# An antibody Fv against the RimO TRAM domain

The binder covered a largely acidic surface on the TRAM domain of Kineococcus radiotolerans RimO, the ribosomal protein uS12 methylthiotransferase. The site ran from an aspartate-rich turn across strands bearing more carboxylates and a small hydrophobic patch.

Target sequence: EERLGEVVEVLVESVVDEDGDPHVVGRAAHQGPDVDGETELDLPAGFVVHVGDLVTARVTGVAGADLLAEPLV

Starting Fv: VH: EVQLVESGGGLVKPGGSLRLSCAASGYSIIFYNIHWVRQAPGKGLEWIGYITASKGETHYNEKFKTRFTISVDKAKNSAYLQMNSLRAEDTAVYYCTRSRPHSPLLKYWGQGTLVTVSS VL: DIQMTQSPSSLSASVGDRVTITCRASEDISSYLAWYQQKPGKVPKLLIYDASNLRTGVPSRFSGTGSGTDYTLTISSLQPEDVATYFCQQTYDSSVTFGQGTKLEIK

Here is the predicted structure of the unmutated complex.
Amino acid sequence: EERLGEVVEVLVESVVDEDGDPHVVGRAAHQGPDVDGETELDLPAGFVVHVGDLVTARVTGVAGADLLAEPLV
Amino acid sequence: EVQLVESGGGLVKPGGSLRLSCAASGYSIIFYNIHWVRQAPGKGLEWIGYITASKGETHYNEKFKTRFTISVDKAKNSAYLQMNSLRAEDTAVYYCTRSRPHSPLLKYWGQGTLVTVSS
Amino acid sequence: DIQMTQSPSSLSASVGDRVTITCRASEDISSYLAWYQQKPGKVPKLLIYDASNLRTGVPSRFSGTGSGTDYTLTISSLQPEDVATYFCQQTYDSSVTFGQGTKLEIK
Repeated sequence: EERLGEVVEVLVESVVDEDGDPHVVGRAAHQGPDVDGETELDLPAGFVVHVGDLVTARVTGVAGADLLAEPLV
Repeated sequence: EVQLVESGGGLVKPGGSLRLSCAASGYSIIFYNIHWVRQAPGKGLEWIGYITASKGETHYNEKFKTRFTISVDKAKNSAYLQMNSLRAEDTAVYYCTRSRPHSPLLKYWGQGTLVTVSS
Repeated sequence: DIQMTQSPSSLSASVGDRVTITCRASEDISSYLAWYQQKPGKVPKLLIYDASNLRTGVPSRFSGTGSGTDYTLTISSLQPEDVATYFCQQTYDSSVTFGQGTKLEIK
């Protein structure tokens, strides 16, 4: 899918800390319940999120149906 | 499980070239920075540079910038280190390791591959 | 680039001793400092991140302190398996800078 650079809204579904690397995973609006893809947020220092937050982010990576995105300010 | 495996090391004459490979498994490299770090026998760790695999963008230690090139092959889930104009002082174990794009915390390392530059 | 200077370059200590290794950054790195252990013939292993947080599975005898430019790794009671070279690394920016290493031996 041609989603690099796209701005998406990510609903945060899990937040797990892995020894200094938080893994924040959610679903973009285009990744509905019938899609097996997830979006991981790559958080800059000091950017805090919680499960249930809606984060506006820019897609920076794609692996199959899965996305990597960076939050917009 | 996350693994990084280096290969391609060996004996090469001064002035020669060698390409090292870093094969990743258990994750997709496109979400990470892939770093190369070397260690000469009995010496410390020396960072060479990284590639942001999703973007193909590289950042180098200035010491190596003119002779070493880092690249990625997304289809093979692999990164490479092309080394040119090799010198005796390039003899070292070469490691690949990964970090998140915003922090160079290096939690997963390959086993290393030995490069020997000798006549 | 941010330079990292470790001291001492090497040291010998007895089992049970308290061991302290220091690392100084050339500029304020806001506690974005990691410590690595490399046992002979092995790959580096992350011990501590963000100056004071132990990686899961690291023995509690290891600790880190510091802020600003000055950081310390402490082993509260040295064990034989702690023979290694220890490296600090700033994690403040994306360019990786290691200290030169501290070789720790048992007397």

Binder residues are marked HC (heavy chain) or LC (light chain), and unmarked residues are the target's. Numbering is sequential along each chain. All structures, gains, losses and ties described here were computed, not measured.

Initially, CDR-H1 lay against V62, A63 and L68, CDR-H2 touched T60, CDR-H3 reached E18, D21, E40 and D42, and the LC met D19 and G20. Each candidate was made from, and compared with, the best design so far, called the template.

## The HC loops and the acidic strands

Candidate 1 changed P to R at HC position 101, where proline had rested against D42. Introducing this mutation raised the predicted affinity, and the candidate became the template. The arginine formed a salt bridge with D42 and reached L68, suggesting that both its charge and its length helped.

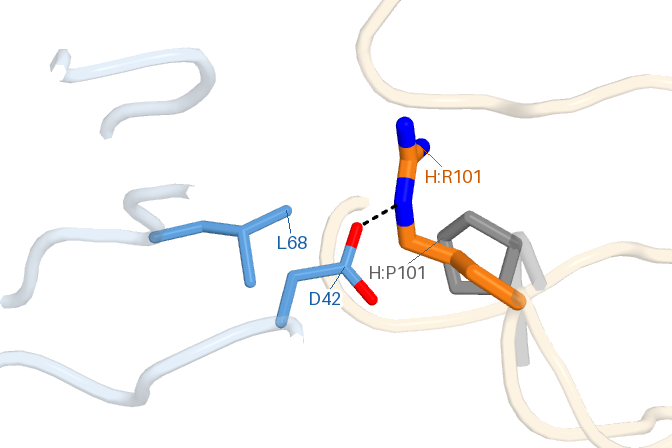
P to R at HC position 101 beside D42 and L68, with the old side chain gray, the new one orange and target residues blue. The close-ups each come from a single predicted structure, whose polar contacts are dashed; the text counts only contacts that most of the models share.

Candidate 2 changed S to K at HC position 28, F to Y at HC 31 and R to E at HC 100. The serine had grazed A63, the phenylalanine had covered E40, A63, L67 and L68, and the arginine had touched D21 and H23 while pairing with E40. With these in place, the binder was predicted to underperform the template. The lysine paired with E38 and D66, and the tyrosine hydrogen-bonded to target backbone, but the glutamate sat near E18 and D21, where repulsion may have contributed.

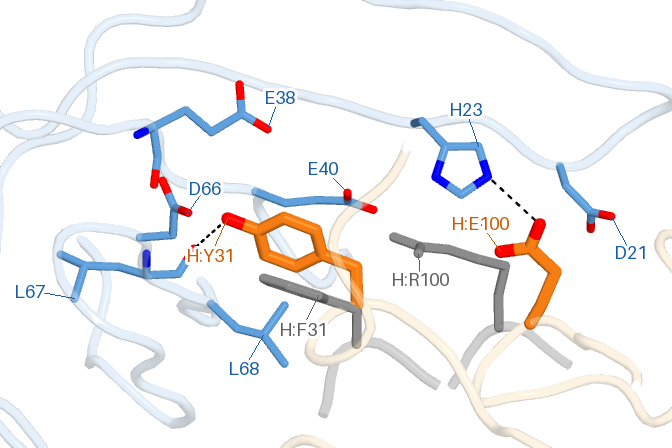
F to Y at HC 31 and R to E at HC 100, with D21, H23, E38, E40 and L67.

## The turn around D19 and its neighbors

Candidate 3 changed Y to R at LC position 49 and R to T at LC 55. Both old residues had touched D19, and the tyrosine also G20. With these in place, modelled binding was weaker than for the template. The new arginine met D19 but missed G20, and the threonine made no lasting contact, so thinner coverage of the turn was a plausible cause.

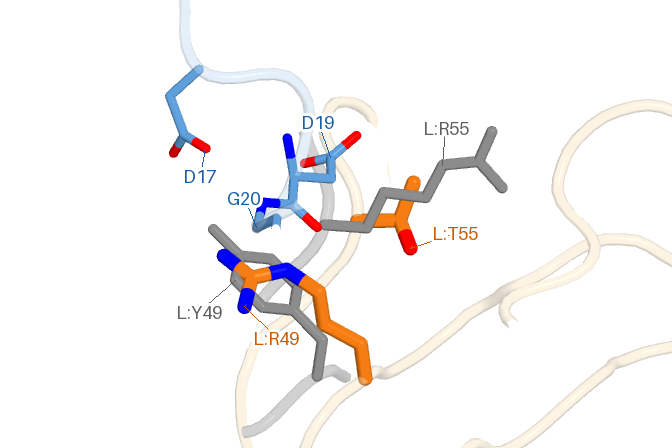
Y to R at LC 49 and R to T at LC 55, with D17, D19 and G20.

Candidate 4 changed Y to P at HC position 32, S to Q at HC 103 and R to D at LC 55. The old residues had, respectively, brushed H23, hydrogen-bonded to D21 and leaned on D19. Applied together, the mutations were predicted to be highly detrimental to binding. No reliable complex emerged. Proline may have distorted CDR-H1, or aspartate may have repelled D19.

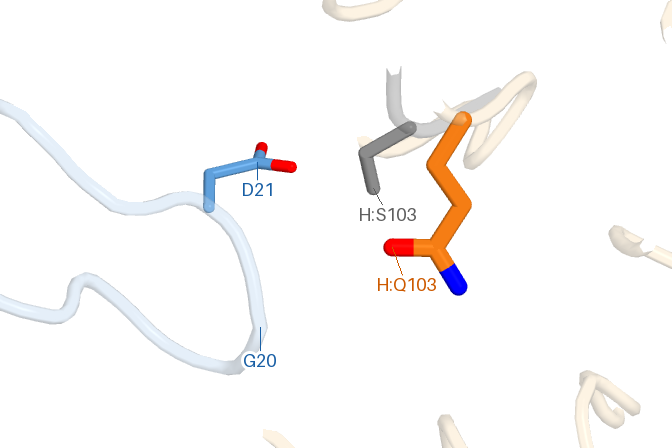
S to Q at HC 103, overlaid on the template's pose near G20 and D21.

Candidate 5 changed F to I at HC position 31, Y to Q at HC 32 and H to D at HC 102. The phenylalanine had covered the hydrophobic patch, the tyrosine had skimmed H23, and the histidine had hydrogen-bonded to D42 while touching L43 and P44. When the binder took these on, its expected engagement was severely impaired. It could not be placed with confidence, perhaps because an aromatic ring was lost and an acid introduced near D42.

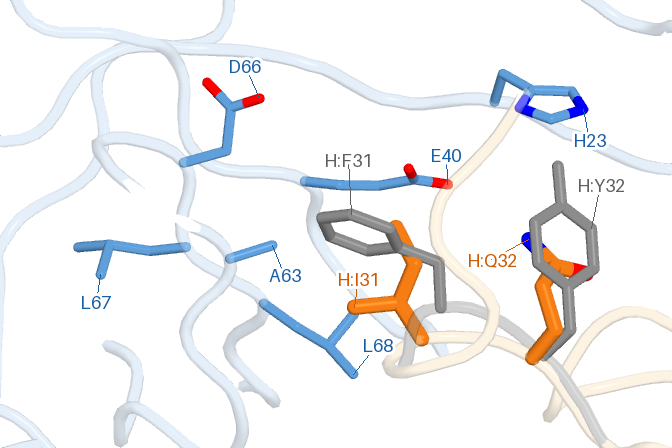
F to I at HC 31 and Y to Q at HC 32, overlaid on the template's pose near H23, E40, A63 and L68.

Candidate 6 changed L to E at HC position 105 and Y to R at LC 49. Both old side chains had lain against G20, the tyrosine also against D19. Introducing the pair sharply lowered predicted affinity. The pose was uncertain, but glutamate probably made a poor substitute for leucine beside so acidic a turn.

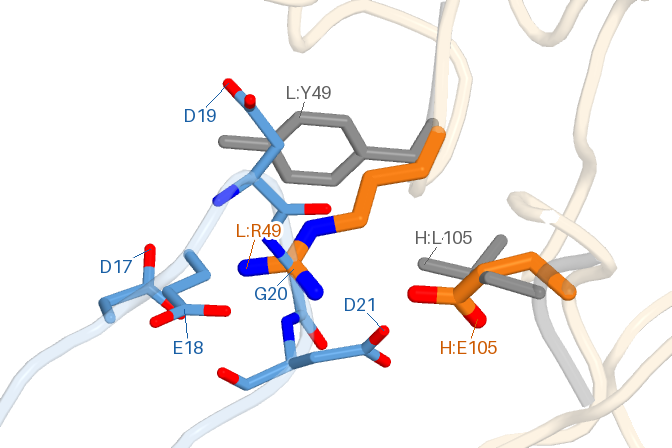
L to E at HC 105 and Y to R at LC 49, overlaid on the template's pose along D17 to D21.

## CDR-H3 between D21 and D42

Candidate 7 changed R to E at HC position 101 and L to I at LC 54. The arginine had engaged D42 and L68, while the leucine had scarcely reached D19. With these in place, the binder underperformed the template in the prediction. The isoleucine stayed peripheral, so replacing the D42 salt bridge with a like charge was the likelier cause.

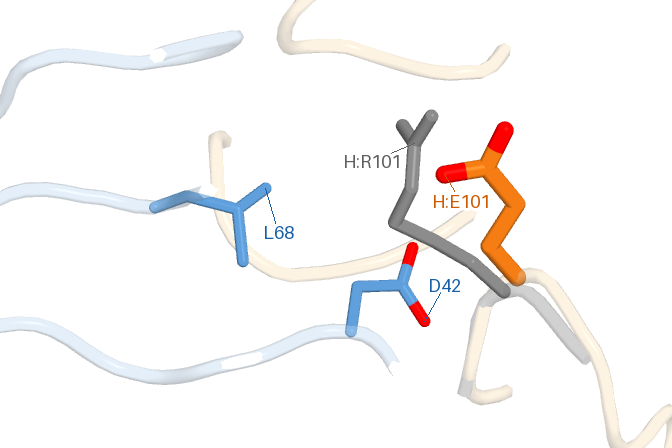
R to E at HC 101, with D42 and L68.

Candidate 8 changed R to N at HC position 100, H to N at HC 102 and S to N at LC 31. The arginine had contacted D21, H23 and E40, the histidine D42 through P44, and the serine nothing consistently. With these in place, computed binding was stronger than for the template, and all three were carried forward. HC N100 touched D21, HC N102 grazed L43, and LC N31 stayed clear. HC R101 gained a salt bridge with E40, while HC F31 reached D66 and HC Y32 settled against H23. Smaller CDR-H3 side chains may have let their neighbors fit better, though no mutation was tested alone.

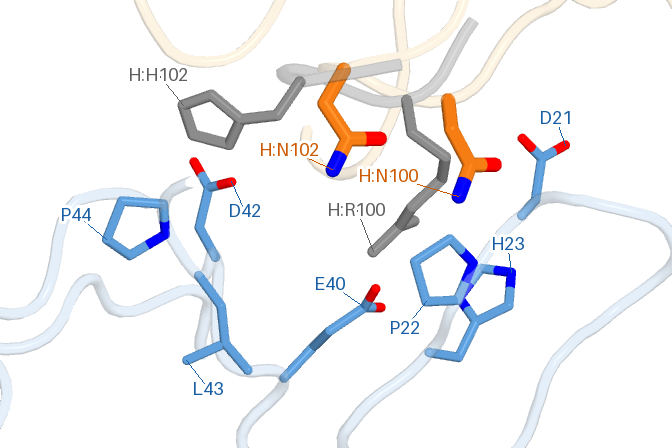
R to N at HC 100 and H to N at HC 102, with D21, H23, E40, D42 and L43.

## The flanks of the site

Candidate 9 changed I to F at HC position 30, T to K at HC 52 and S to R at HC 103. The isoleucine had covered G61 through A63, the threonine had lacked a stable partner, and the serine had hydrogen-bonded to D21. Applied to this binder, the set was predicted to be detrimental to binding. The phenylalanine additionally reached L68, the lysine found no partner, and the arginine bonded to the G20 backbone. HC F31 lost A63 and HC K55 lost its salt bridge with E70, possibly through crowding by the new ring.

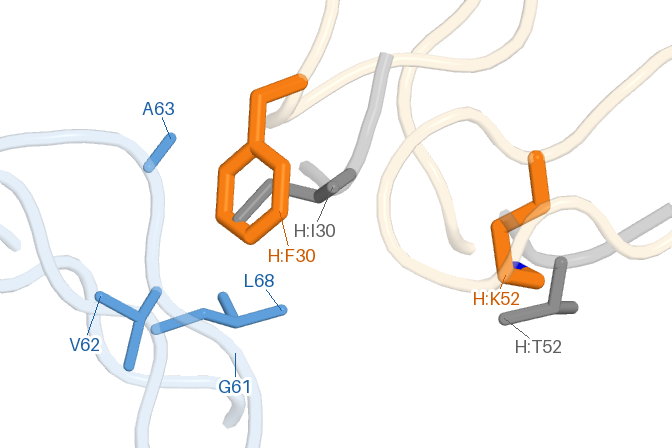
I to F at HC 30 and T to K at HC 52, with G61, V62, A63 and L68.

Candidate 10 changed N to I at HC position 102 and Y to N at LC 49, replacing residues that had grazed L43 and covered D19 and G20, respectively. When the binder took these on, its predicted engagement was preserved, and the template stayed unchanged. The isoleucine met P22, while LC N49 lost touch with the target. New salt bridges, from HC K55 to D42 and from HC K107 and LC R55 to D19, may have compensated.

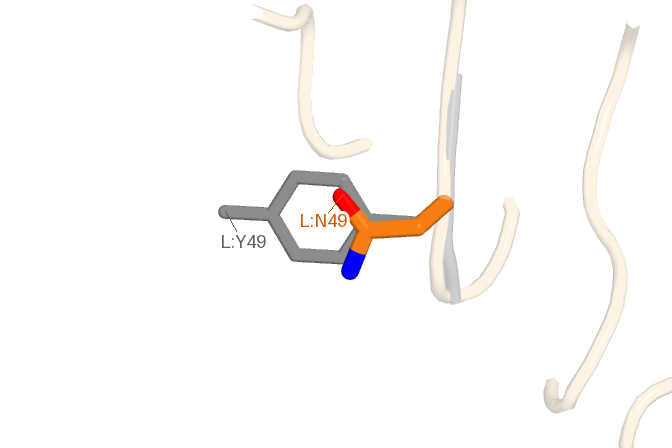
Y to N at LC 49, with the template overlaid on the candidate's pose.

## The patch around L68 and the surrounding loops

Candidate 11 changed F to L at HC position 31, where the ring had spanned E40, A63 and D66 through L68. Introducing leucine greatly lowered predicted affinity. It kept only L68, suggesting that hydrophobicity without a broad, flat ring was insufficient.

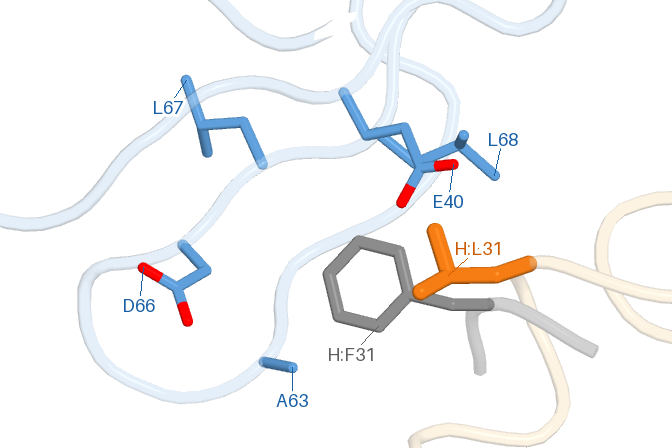
F to L at HC 31, with E40, A63, D66, L67 and L68.

Candidate 12 changed F to Y at HC position 31, adding a hydroxyl to that same ring. With tyrosine in place, the binder was predicted to fall far short of the template. It hydrogen-bonded to the E38 and L67 backbones but left A63 and D66, and the salt bridges from HC K55 to E70 and HC R101 to E40 disappeared. Accommodating the hydroxyl probably shifted the interface.

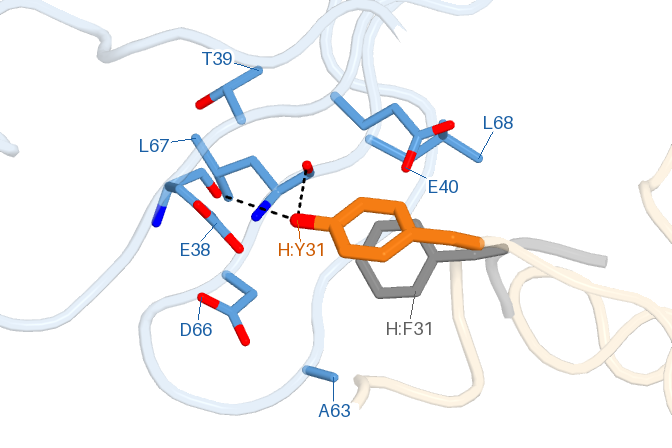
F to Y at HC 31, with E38, E40, A63, D66 and L67.

Candidate 13 changed I to Q at HC position 30 and Y to H at LC 49. The isoleucine had lain along G61 through A63, the tyrosine along D19 and G20. With these in place, modelled binding was much weaker than for the template. The glutamine bonded to the backbone of V62 and the histidine to that of D19, but these polar contacts apparently failed to replace the lost packing.

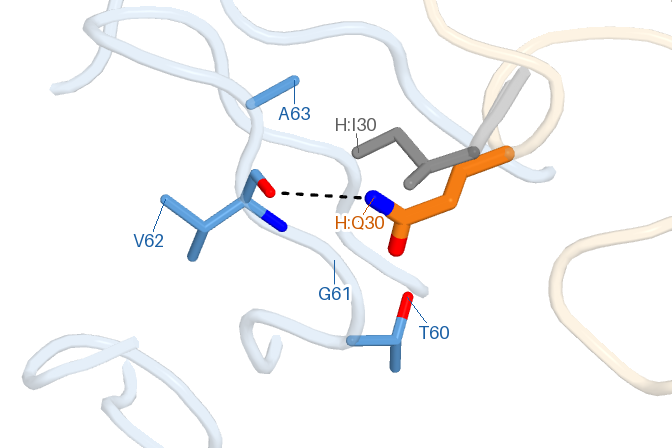
I to Q at HC 30, with T60 through A63.

Candidate 14 changed R to Y at HC position 101, where arginine had bridged E40 and D42 and touched L68. Applied to this binder, the mutation was predicted to be highly detrimental to binding. Tyrosine still touched D42 and L68 but formed no salt bridges, pointing to the importance of positive charge.

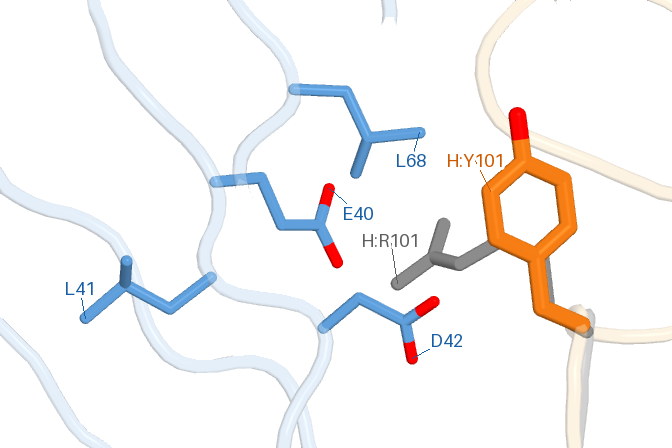
R to Y at HC 101, with E40, D42 and L68.

Candidate 15 changed N to A at HC position 33 and Y to N at LC 32, neither of which had made lasting target contact. When the binder took these on, its predicted engagement was enhanced, and both were kept. The new residues also stayed off the target. HC K55 gained contact with T60, but the contacts did not clearly explain the improvement.

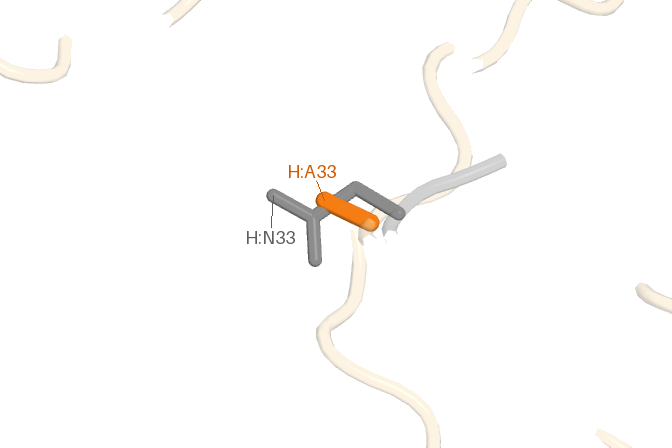
N to A at HC 33, with no target residue close enough to show.

## The whole interface

Candidate 15 was the best design, with predicted binding far better than at the start. It combined HC A33, HC N100, HC R101, HC N102, LC N31 and LC N32.

Final Fv: VH: EVQLVESGGGLVKPGGSLRLSCAASGYSIIFYAIHWVRQAPGKGLEWIGYITASKGETHYNEKFKTRFTISVDKAKNSAYLQMNSLRAEDTAVYYCTRSNRNSPLLKYWGQGTLVTVSS VL: DIQMTQSPSSLSASVGDRVTITCRASEDISNNLAWYQQKPGKVPKLLIYDASNLRTGVPSRFSGTGSGTDYTLTISSLQPEDVATYFCQQTYDSSVTFGQGTKLEIK

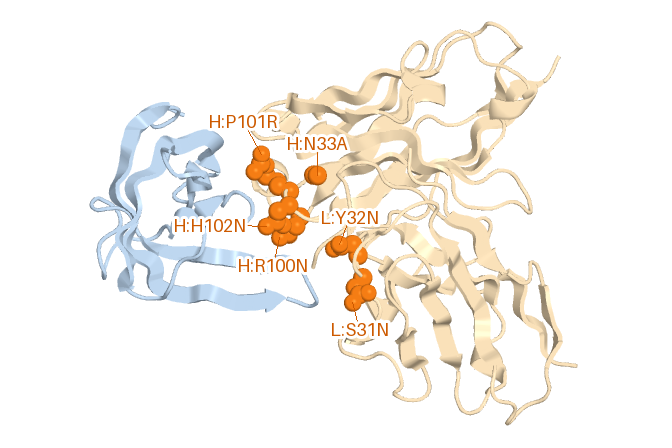
The final complex, with the target pale blue, the binder pale orange and side chains that differ from the start as orange spheres.

The predictions most clearly favored phenylalanine at HC 31 on the hydrophobic patch and arginine at HC 101 beside D42. Evidence from combined mutations also favored isoleucine at HC 30 and small neutral residues at HC 100 and HC 102. At the turn, the best design kept HC L105 and LC Y49 for packing, with basic HC K107 and LC R55 alongside, although one candidate lost that tyrosine without a net penalty.

The predictions argued against leucine or tyrosine at HC 31, losing the positive charge at HC 101, and placing acids near the target's carboxylates. Extra positive charges or hydrogen bonds were no guarantee of improvement, especially when existing packing was lost.